Target, a MADF domain-containing protein from Macrosiphini: MEWSQDKTLQLIESYRLHPVLWNCQLSEYKLREKRHDAWNEIANSLNVEKDEVERKIKNLTSHFARESKRVREEKIANTKSGSGASTYEGKWFAFKSMEFLLDRNKPRTTVNTEHPPNFFVPLWENY

Starting binder, a 65-residue minibinder: SLSKKEIEYIKDDIAYEIMDAFLSVLVMKNEVEKLPSKIRKEMNKYLDRAEEILNKLQDILDKVQ

A model of the two together, with the target as the first chain:
């Protein structure tokens, strides 16, 4: 299957909106039915088979890990040059969209949040 | 012997653990970037191998009937 940039970004946003699939701090993270439902919702919304969606997310995660390393290394090099202003940001179009995965383990106390600390409030609930 | 349904449940459970491990490797790769260069390079070598092993496990799992 061919993944355009737009469809890839749609996949990533849909994945982000189903934190049961990536946020191990959720009580629902271990629940099979919740995971199954989330993957099916993503697959149906994109008109793509579930196995292909899962495969693509795994590949995107690996790519993000490589890009994160490159971005950090470039940031260090730019600081040594004394530019002081811009840090190198990833050239990969999906980099910013994937950054949420770095928070999968983090308890509320490590995040400067606009919300009170309450892990029982669903992430997808408005406000 | 295991029934077809029991095999499916085991496959789903293993696939879940493989994906969870992929995400843990991602977070570890990000955290090791904060370490001194020599240690960081050595840890990244094995984190890359861990990712390859997880890919192999998923390939094997996909073939289970």
């Amino acid at each position: 299957m061919e993944w355009s940039q737009d469809k890839t970004l749609q996949l990533i946003e849909s994945y982000r909106l189903h934190p049961v699939l990536w946020n191990c701090q959720l009580s629902e993270y271990k629940l099979r039915e919740k995971r199954h439902d989330a993957w099916n919702e993503i697959a149906n919304s994109l008109n793509v088979e579930k196995d292909e969606v899962e495969r693509k997310i795994k590949n995107l995660t690996s790519h993000f890990a490589r890009e994160s390393k490159r971005v950090r290394e470039e940031k260090i090099a730019n600081t040594k040059s004394g530019s002081g202003a811009s840090t190198y940001e990833g050239k990969w179009f999906a980099f910013k969209s994937m950054e949420f995965l770095l928070d999968r383990n983090k308890p509320r106390t490590t995040v400067n949040t606009e919300h009170p600390p309450n892990f029982f409030v669903p992430l997808w609930e408005n406000y | 012997s295991l029934s077809k349904k029991e095999i499916e449940y085991i496959k789903d459970d293993i696939a879940y653990e493989i994906m969870d491990a992929f995400l843990s490797v991602l977070v570890m790769k990000n955290e090791v970037e904060k370490l001194p260069s020599k240690i960081r390079k050595e840890m990244n070598k094995y984190l890359d191998r861990a990712e390859e092993i997880l890919n192999k496990l998923q390939d094997i799992l996909d073939k289970v009937q």

The site is mostly helical. The target's Trp22, Tyr29, Phe64, Ala65, Leu101 and Leu102 offer nonpolar surface, while its Arg32, Arg35, Lys58, Lys69, Arg72 and Arg104 supply positive charge. The binder meets it mainly with the first of two helices. All structures and binding effects here are model predictions, not experimental findings. Each mutant alters the template, meaning the best binder so far, and pairs two substitutions, so neither alone can be credited or blamed with certainty.

Q: Can I order serine 24 to alanine with glutamate 51 to alanine without worrying about losing binding?

A: Yes, predicted binding holds about steady. Ser24 on the first helix gives up a hydrogen bond to target Arg104, and Glu51 on the second gives up one to target Ser62. New nonpolar contacts, such as binder Phe22 against target Ala65, may compensate. The template stays.

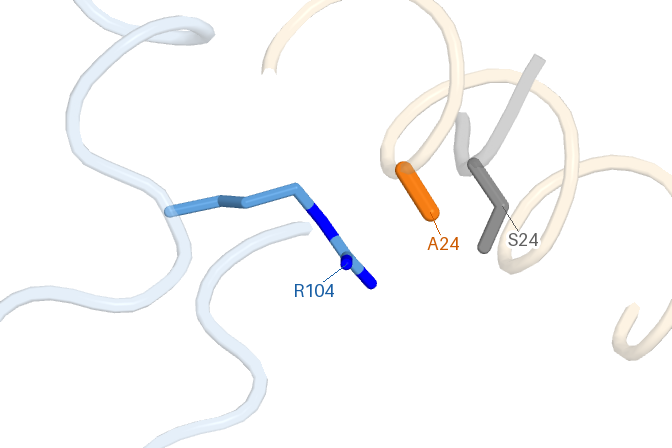
Serine 24 to alanine beside target Arg104, with the old side chain gray, the new one orange and target residues blue. In every panel, a dashed line is a polar contact in that particular model; only those that persist from model to model count as bonds in the text.

Q: Tighter or looser binding after aspartate 20 to glutamate and leucine 26 to valine?

A: Much looser, by prediction. In the template, Asp20 hydrogen-bonds to target Tyr29 and forms a salt bridge with Arg104, while Leu26 rests against the target's Phe64, Ala65 and Leu101. A longer acid and a shorter hydrophobe could each spoil the fit, but the mutant cannot be placed reliably, so its contacts are unknown.

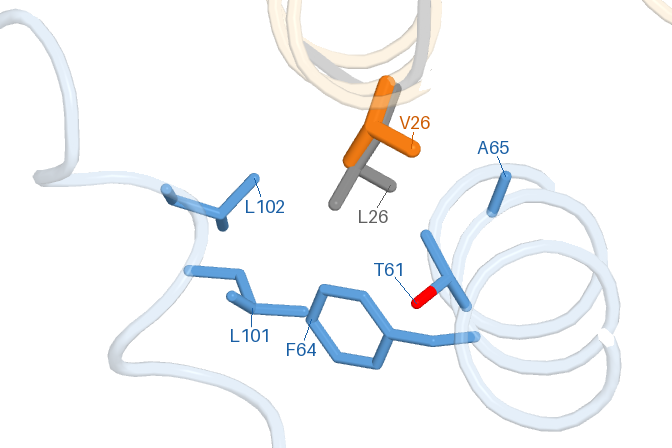
Leucine 26 to valine, laid onto the earlier pose, near target Phe64, Ala65 and Leu101.

Q: With lysine 29 to leucine and glutamate 33 to glutamine, does the binder become less sticky toward the target?

A: No, it is predicted to become stickier, and this mutant is the new template. Gln33 lies against target Arg72 as Glu33 does, but carries no negative charge to repel target Glu73. Leu29 just brushes Arg72, and losing the lysine removes a positive charge near a basic surface. Either relief could explain the gain.

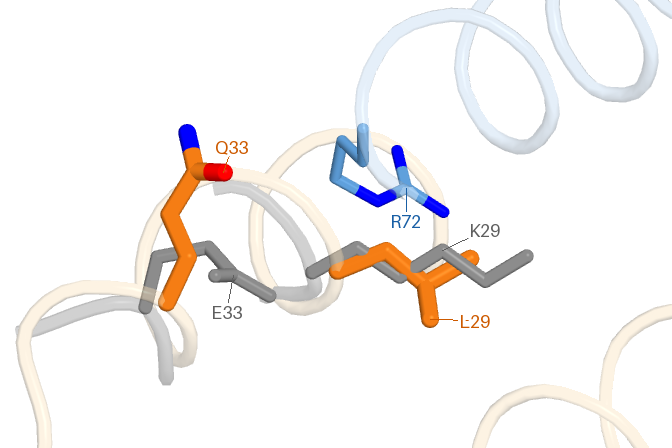
Glutamate 33 to glutamine and lysine 29 to leucine by target Arg72, with the old binder laid onto the new pose.

Q: Can I order tyrosine 16 to histidine with leucine 23 to isoleucine and expect to keep binding?

A: Yes, predicted binding improves, and both substitutions join the template. The smaller His16 ring still touches target Arg35, but its hydrogen bond and its other close contact move from target Lys30 to Tyr29. Ile23 keeps leucine's partners, the target's Trp22, Leu101 and Arg104. Binder Asp20 adds a backbone hydrogen bond with Arg104, suggesting that the helix seats more snugly.

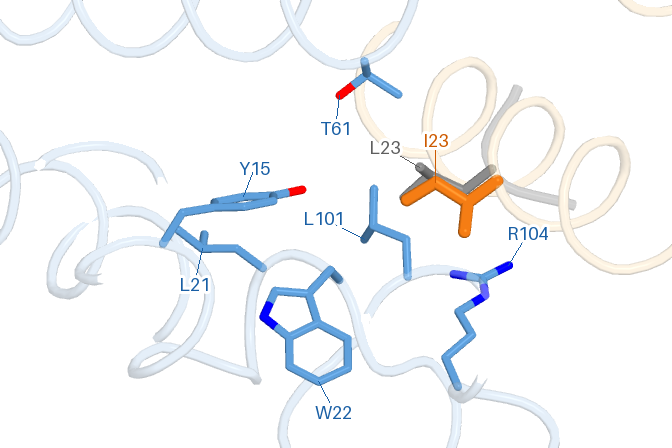
Leucine 23 to isoleucine among target Trp22, Leu101 and Arg104.

Q: Tighter or looser after methionine 19 to tyrosine and glutamate 51 to phenylalanine?

A: Looser, the model predicts. Met19 lies against the target's Lys58 and Thr61. Tyr19 leaves Lys58 and hydrogen-bonds to target Tyr15 and Thr61, while Phe51 settles onto target Ala65. These added contacts do not explain the drop, though rigid rings may fit less easily than flexible chains.

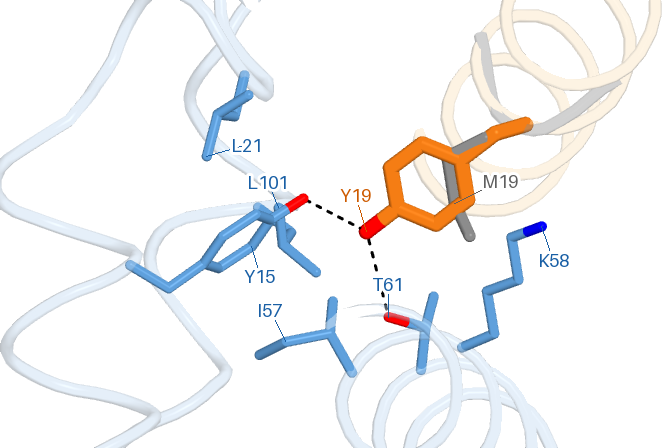
Methionine 19 to tyrosine near target Tyr15, Lys58 and Thr61.

Q: Do histidine 16 to leucine and asparagine 30 to leucine make the binder less sticky?

A: Yes, far less sticky in the prediction. His16 hydrogen-bonds to the backbone of target Tyr29, which a leucine side chain cannot do, and Asn30 touches target Leu102. The lost bond is a plausible cause, but the model finds no dependable arrangement for this mutant.

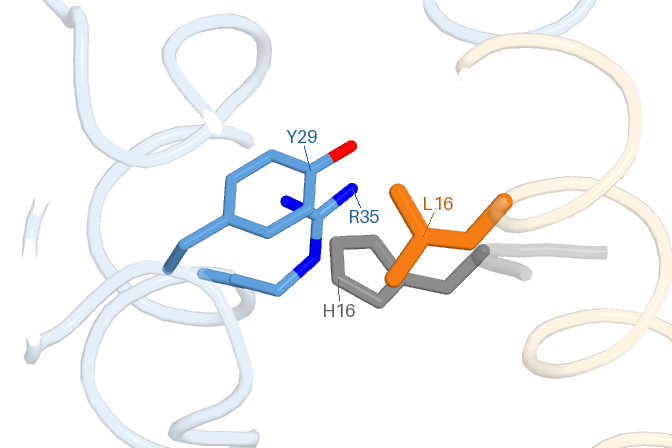
Histidine 16 to leucine beside target Tyr29 and Arg35.

Q: Can I order glutamate 17 to isoleucine with valine 27 to threonine without risking binding?

A: No, predicted binding drops sharply. Ile17 forfeits glutamate's salt bridge with target Lys30 and finds no lasting partner. Val27 sits against the target's Leu102 and Asn105, which Thr27 only grazes. Threonine has valine's shape, but its hydroxyl probably suits a leucine neighbor poorly.

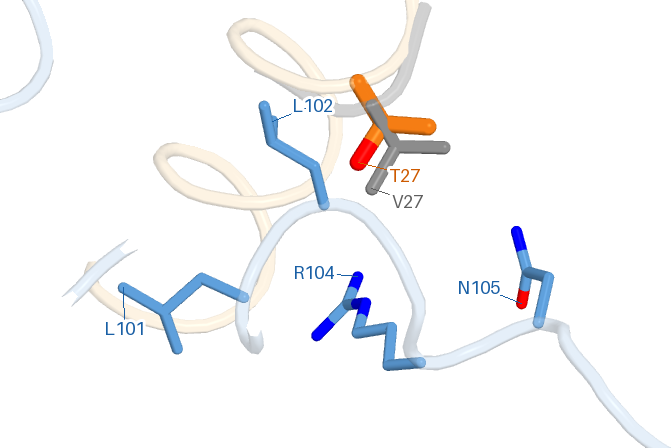
Valine 27 to threonine near target Leu101, Leu102 and Asn105.

Q: Tighter or looser after tyrosine 9 to aspartate and glutamate 51 to glutamine?

A: Tighter, as computed, and the template takes both. Tyr9 leans on target Arg32, and Asp9 keeps that contact while adding a salt bridge, a natural match for this basic end of the site. Gln51, like the glutamate, hardly reaches target Ala65, and binder Asn55 gains a hydrogen bond to target Ser62.

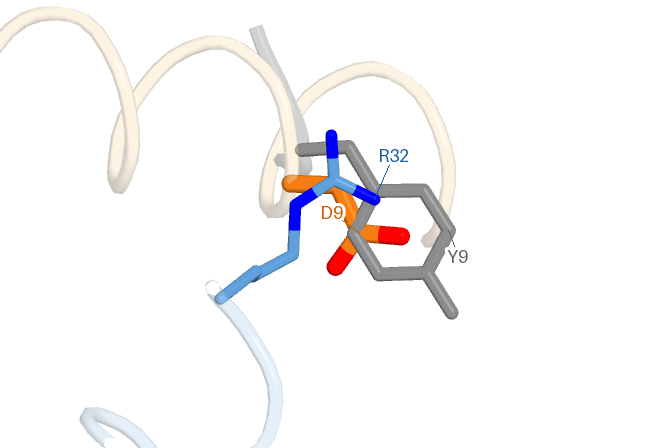
Tyrosine 9 to aspartate beside target Arg32.

Q: With aspartate 20 to glycine and aspartate 48 to glutamate, is the binder less sticky?

A: No, it is predicted to be about equally sticky, so the template stays. Gly20 loses the salt bridge to target Arg104 and keeps only a backbone hydrogen bond with target Tyr29. On the second helix, Glu48 pairs with both target Lys69 and Arg72, whereas Asp48 pairs only with Arg72. That gain may offset the loss.

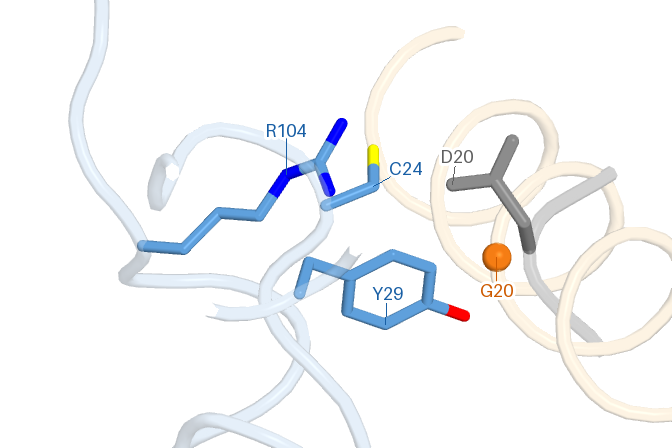
Aspartate 20 to glycine near target Cys24, Tyr29 and Arg104.

Q: Can I order serine 24 to methionine with aspartate 48 to glutamate and keep binding?

A: No, binding is expected to drop. Glu48 again makes both salt bridges, but Met24 trades serine's hydrogen bond to target Arg104 for glancing contact with Arg104 and Asn105. Since the earlier mutant with Ala24 holds steady without that bond, methionine's bulk is the likelier problem.

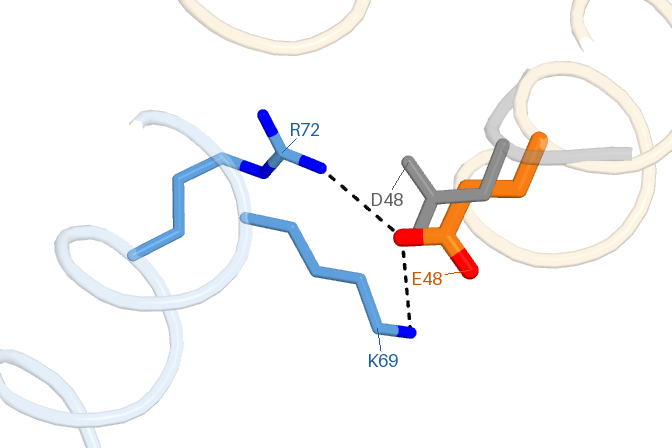
Aspartate 48 to glutamate beside target Lys69 and Arg72.

Q: Tighter or looser after alanine 15 to serine and methionine 19 to histidine?

A: The prediction is looser. Ser15 gains a hydrogen bond to target Lys58, where alanine has no regular contact. His19 hydrogen-bonds to target Tyr15 and touches Thr61 but, like Tyr19, leaves Lys58. Methionine's flexible, nonpolar chain may be worth more here than added polar bonds.

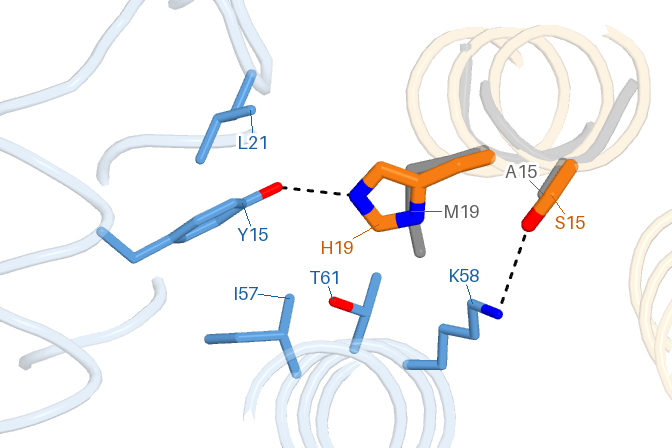
Methionine 19 to histidine and alanine 15 to serine near target Tyr15, Lys58 and Thr61.

Q: Is the binder less sticky with phenylalanine 22 to histidine and glutamate 31 to aspartate?

A: Yes, less sticky, according to the model. Phe22 covers the target's Thr61, Ser62 and Ala65, while the smaller, more polar His22 only skims Ser62. Asp31 loses just a faint contact with target Lys106, so the lost cover is the more probable cause.

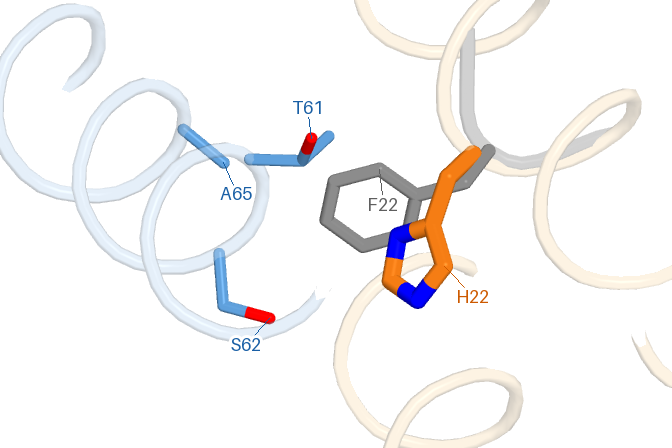
Phenylalanine 22 to histidine against target Thr61, Ser62 and Ala65.

Q: Can I order aspartate 13 to glutamine with histidine 16 to tyrosine without worrying about binding?

A: No, predicted binding falls steeply. Asp13 forms salt bridges with the target's Arg32 and Arg35, and neutral Gln13 keeps just a hydrogen bond to Arg32. Tyr16 touches Arg35 but loses target Tyr29, and binder Asp9 lets go of Arg32. The whole charged cluster appears to come loose.

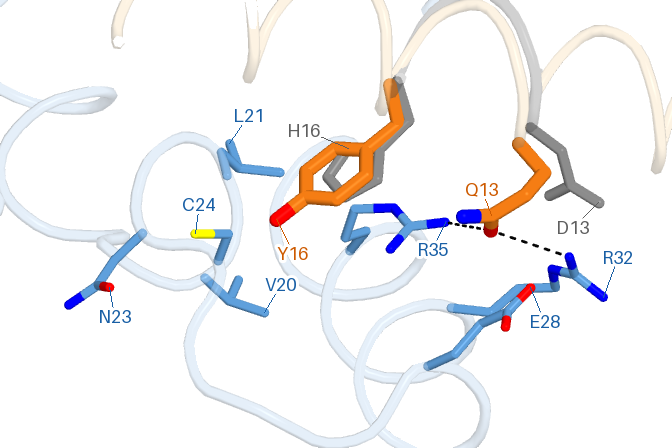
Histidine 16 to tyrosine and aspartate 13 to glutamine near target Arg32 and Arg35.

Q: Tighter or looser after aspartate 12 to serine and glutamate 31 to leucine?

A: Looser, in the model. Ser12 removes a like-charge encounter with target Glu54, which ought to help, and Leu31 gives up only a marginal contact with target Lys106. These local changes explain little. Binder Ile23 does slip off target Trp22, and two fewer acids may mean less attraction to a basic site.

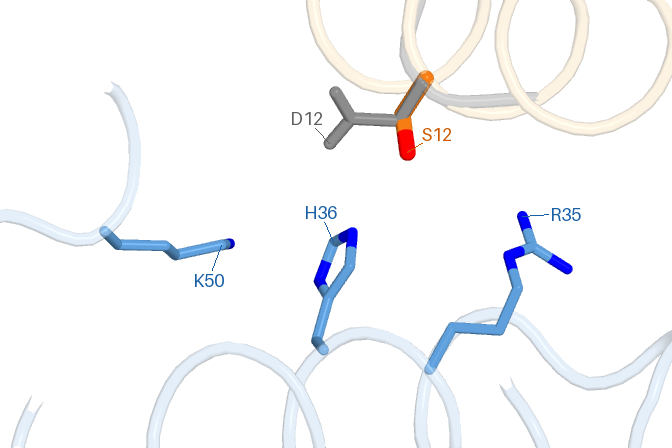
Aspartate 12 to serine near target Arg35 and His36.

Q: Do asparagine 44 to tryptophan and aspartate 48 to lysine leave the binder less sticky?

A: Yes, predicted stickiness falls a long way. Asp48 touches target Lys69 and pairs with Arg72, while Lys48 holds on to neither, presumably because like charges repel. Asn44 scarcely meets Arg72, and although Trp44 reaches target Glu73, that does not rescue the mutant.

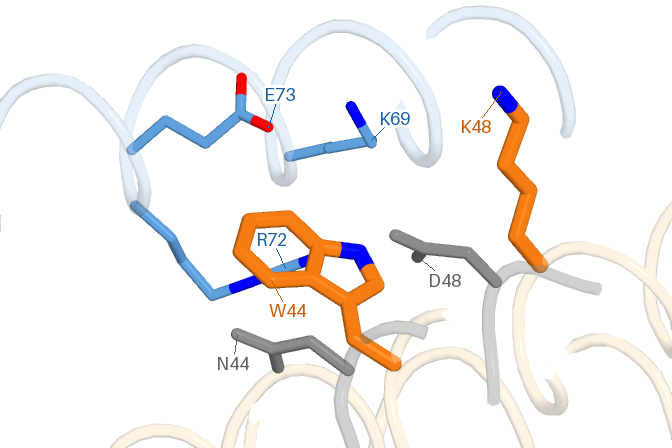
Asparagine 44 to tryptophan and aspartate 48 to lysine near target Lys69, Arg72 and Glu73.

Q: Can I order aspartate 20 to glutamate with glutamate 31 to aspartate and count on keeping binding?

A: No, a large loss is predicted. Glu20 lies against the target's Cys24 and Tyr29 but loses aspartate's bonds to Tyr29 and Arg104, and Asp31 drifts from target Lys106. Both mutants carrying Glu20 fare very poorly while the one with Gly20 holds steady, which suggests that extra length costs more than missing bonds.

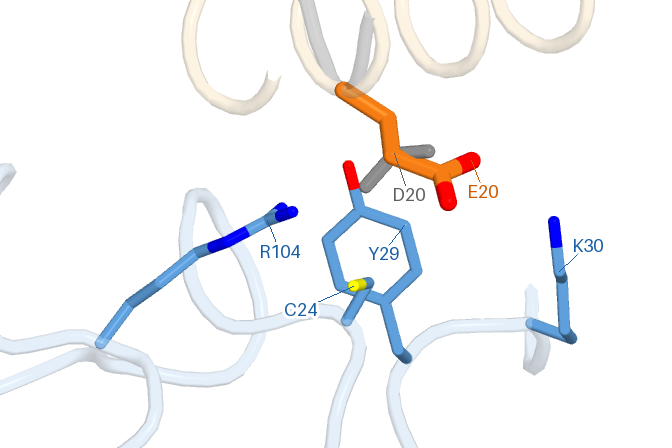
Aspartate 20 to glutamate near target Cys24, Tyr29 and Arg104.

Q: Tighter or looser after aspartate 13 to glutamate and glutamine 51 to leucine?

A: Neither, really, by prediction, and the template stays. Glu13 keeps the salt bridge to target Arg35 but loses Arg32, perhaps balanced by a new hydrogen bond from binder His16 to Arg35. Leu51 remains at the fringe of target Ala65, much like glutamine.

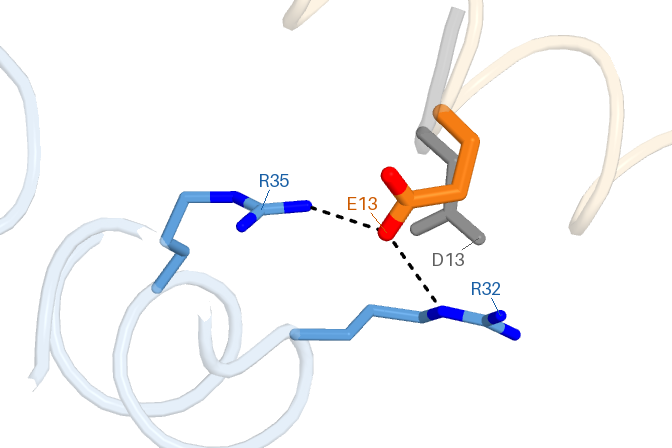
Aspartate 13 to glutamate beside target Arg32 and Arg35.

The best design overall carries Asp9, His16, Ile23, Leu29, Gln33 and Gln51. Its modelled interface is confident, and it is predicted to bind far better than the starting binder.

Final binder: SLSKKEIEDIKDDIAHEIMDAFISVLVMLNEVQKLPSKIRKEMNKYLDRAQEILNKLQDILDKVQ

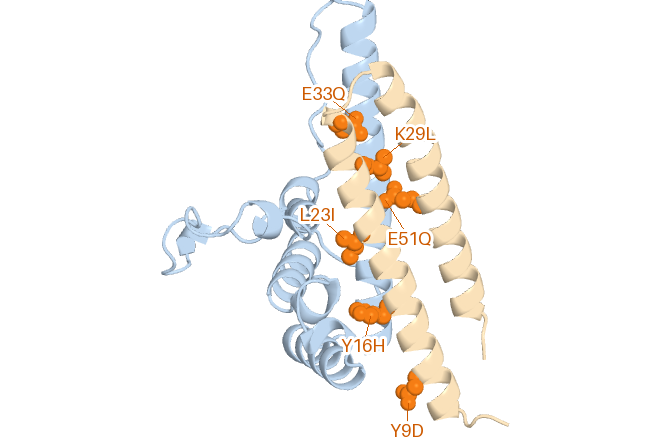
The final complex, with the target pale blue, the binder pale orange and side chains that differ from the start as orange spheres.

The predictions favor a nonpolar stripe along the binder's first helix: flexible Met19 against target Lys58 and Thr61, Phe22 over Thr61, Ser62 and Ala65, Ile23 against Trp22 and Leu101, Leu26 against Phe64, and Val27 against Leu102.

Around that stripe they favor acids facing the target's basic residues: binder positions 9 and 13 toward Arg32 and Arg35, 17 toward Lys30, a short aspartate at 20 toward Arg104, and 48 toward Lys69 and Arg72. Histidine suits binder position 16, where it bonds to the backbone of target Tyr29, and neutral residues suit 29 and 33 near target Arg72 and Glu73. Binder position 51 appears fairly tolerant.

Judging from paired substitutions, the predictions argue against rings at binder position 19, a longer acid at 20, bulk at 24, shorter or more polar side chains at 22, 26 and 27, and positive charge at 48.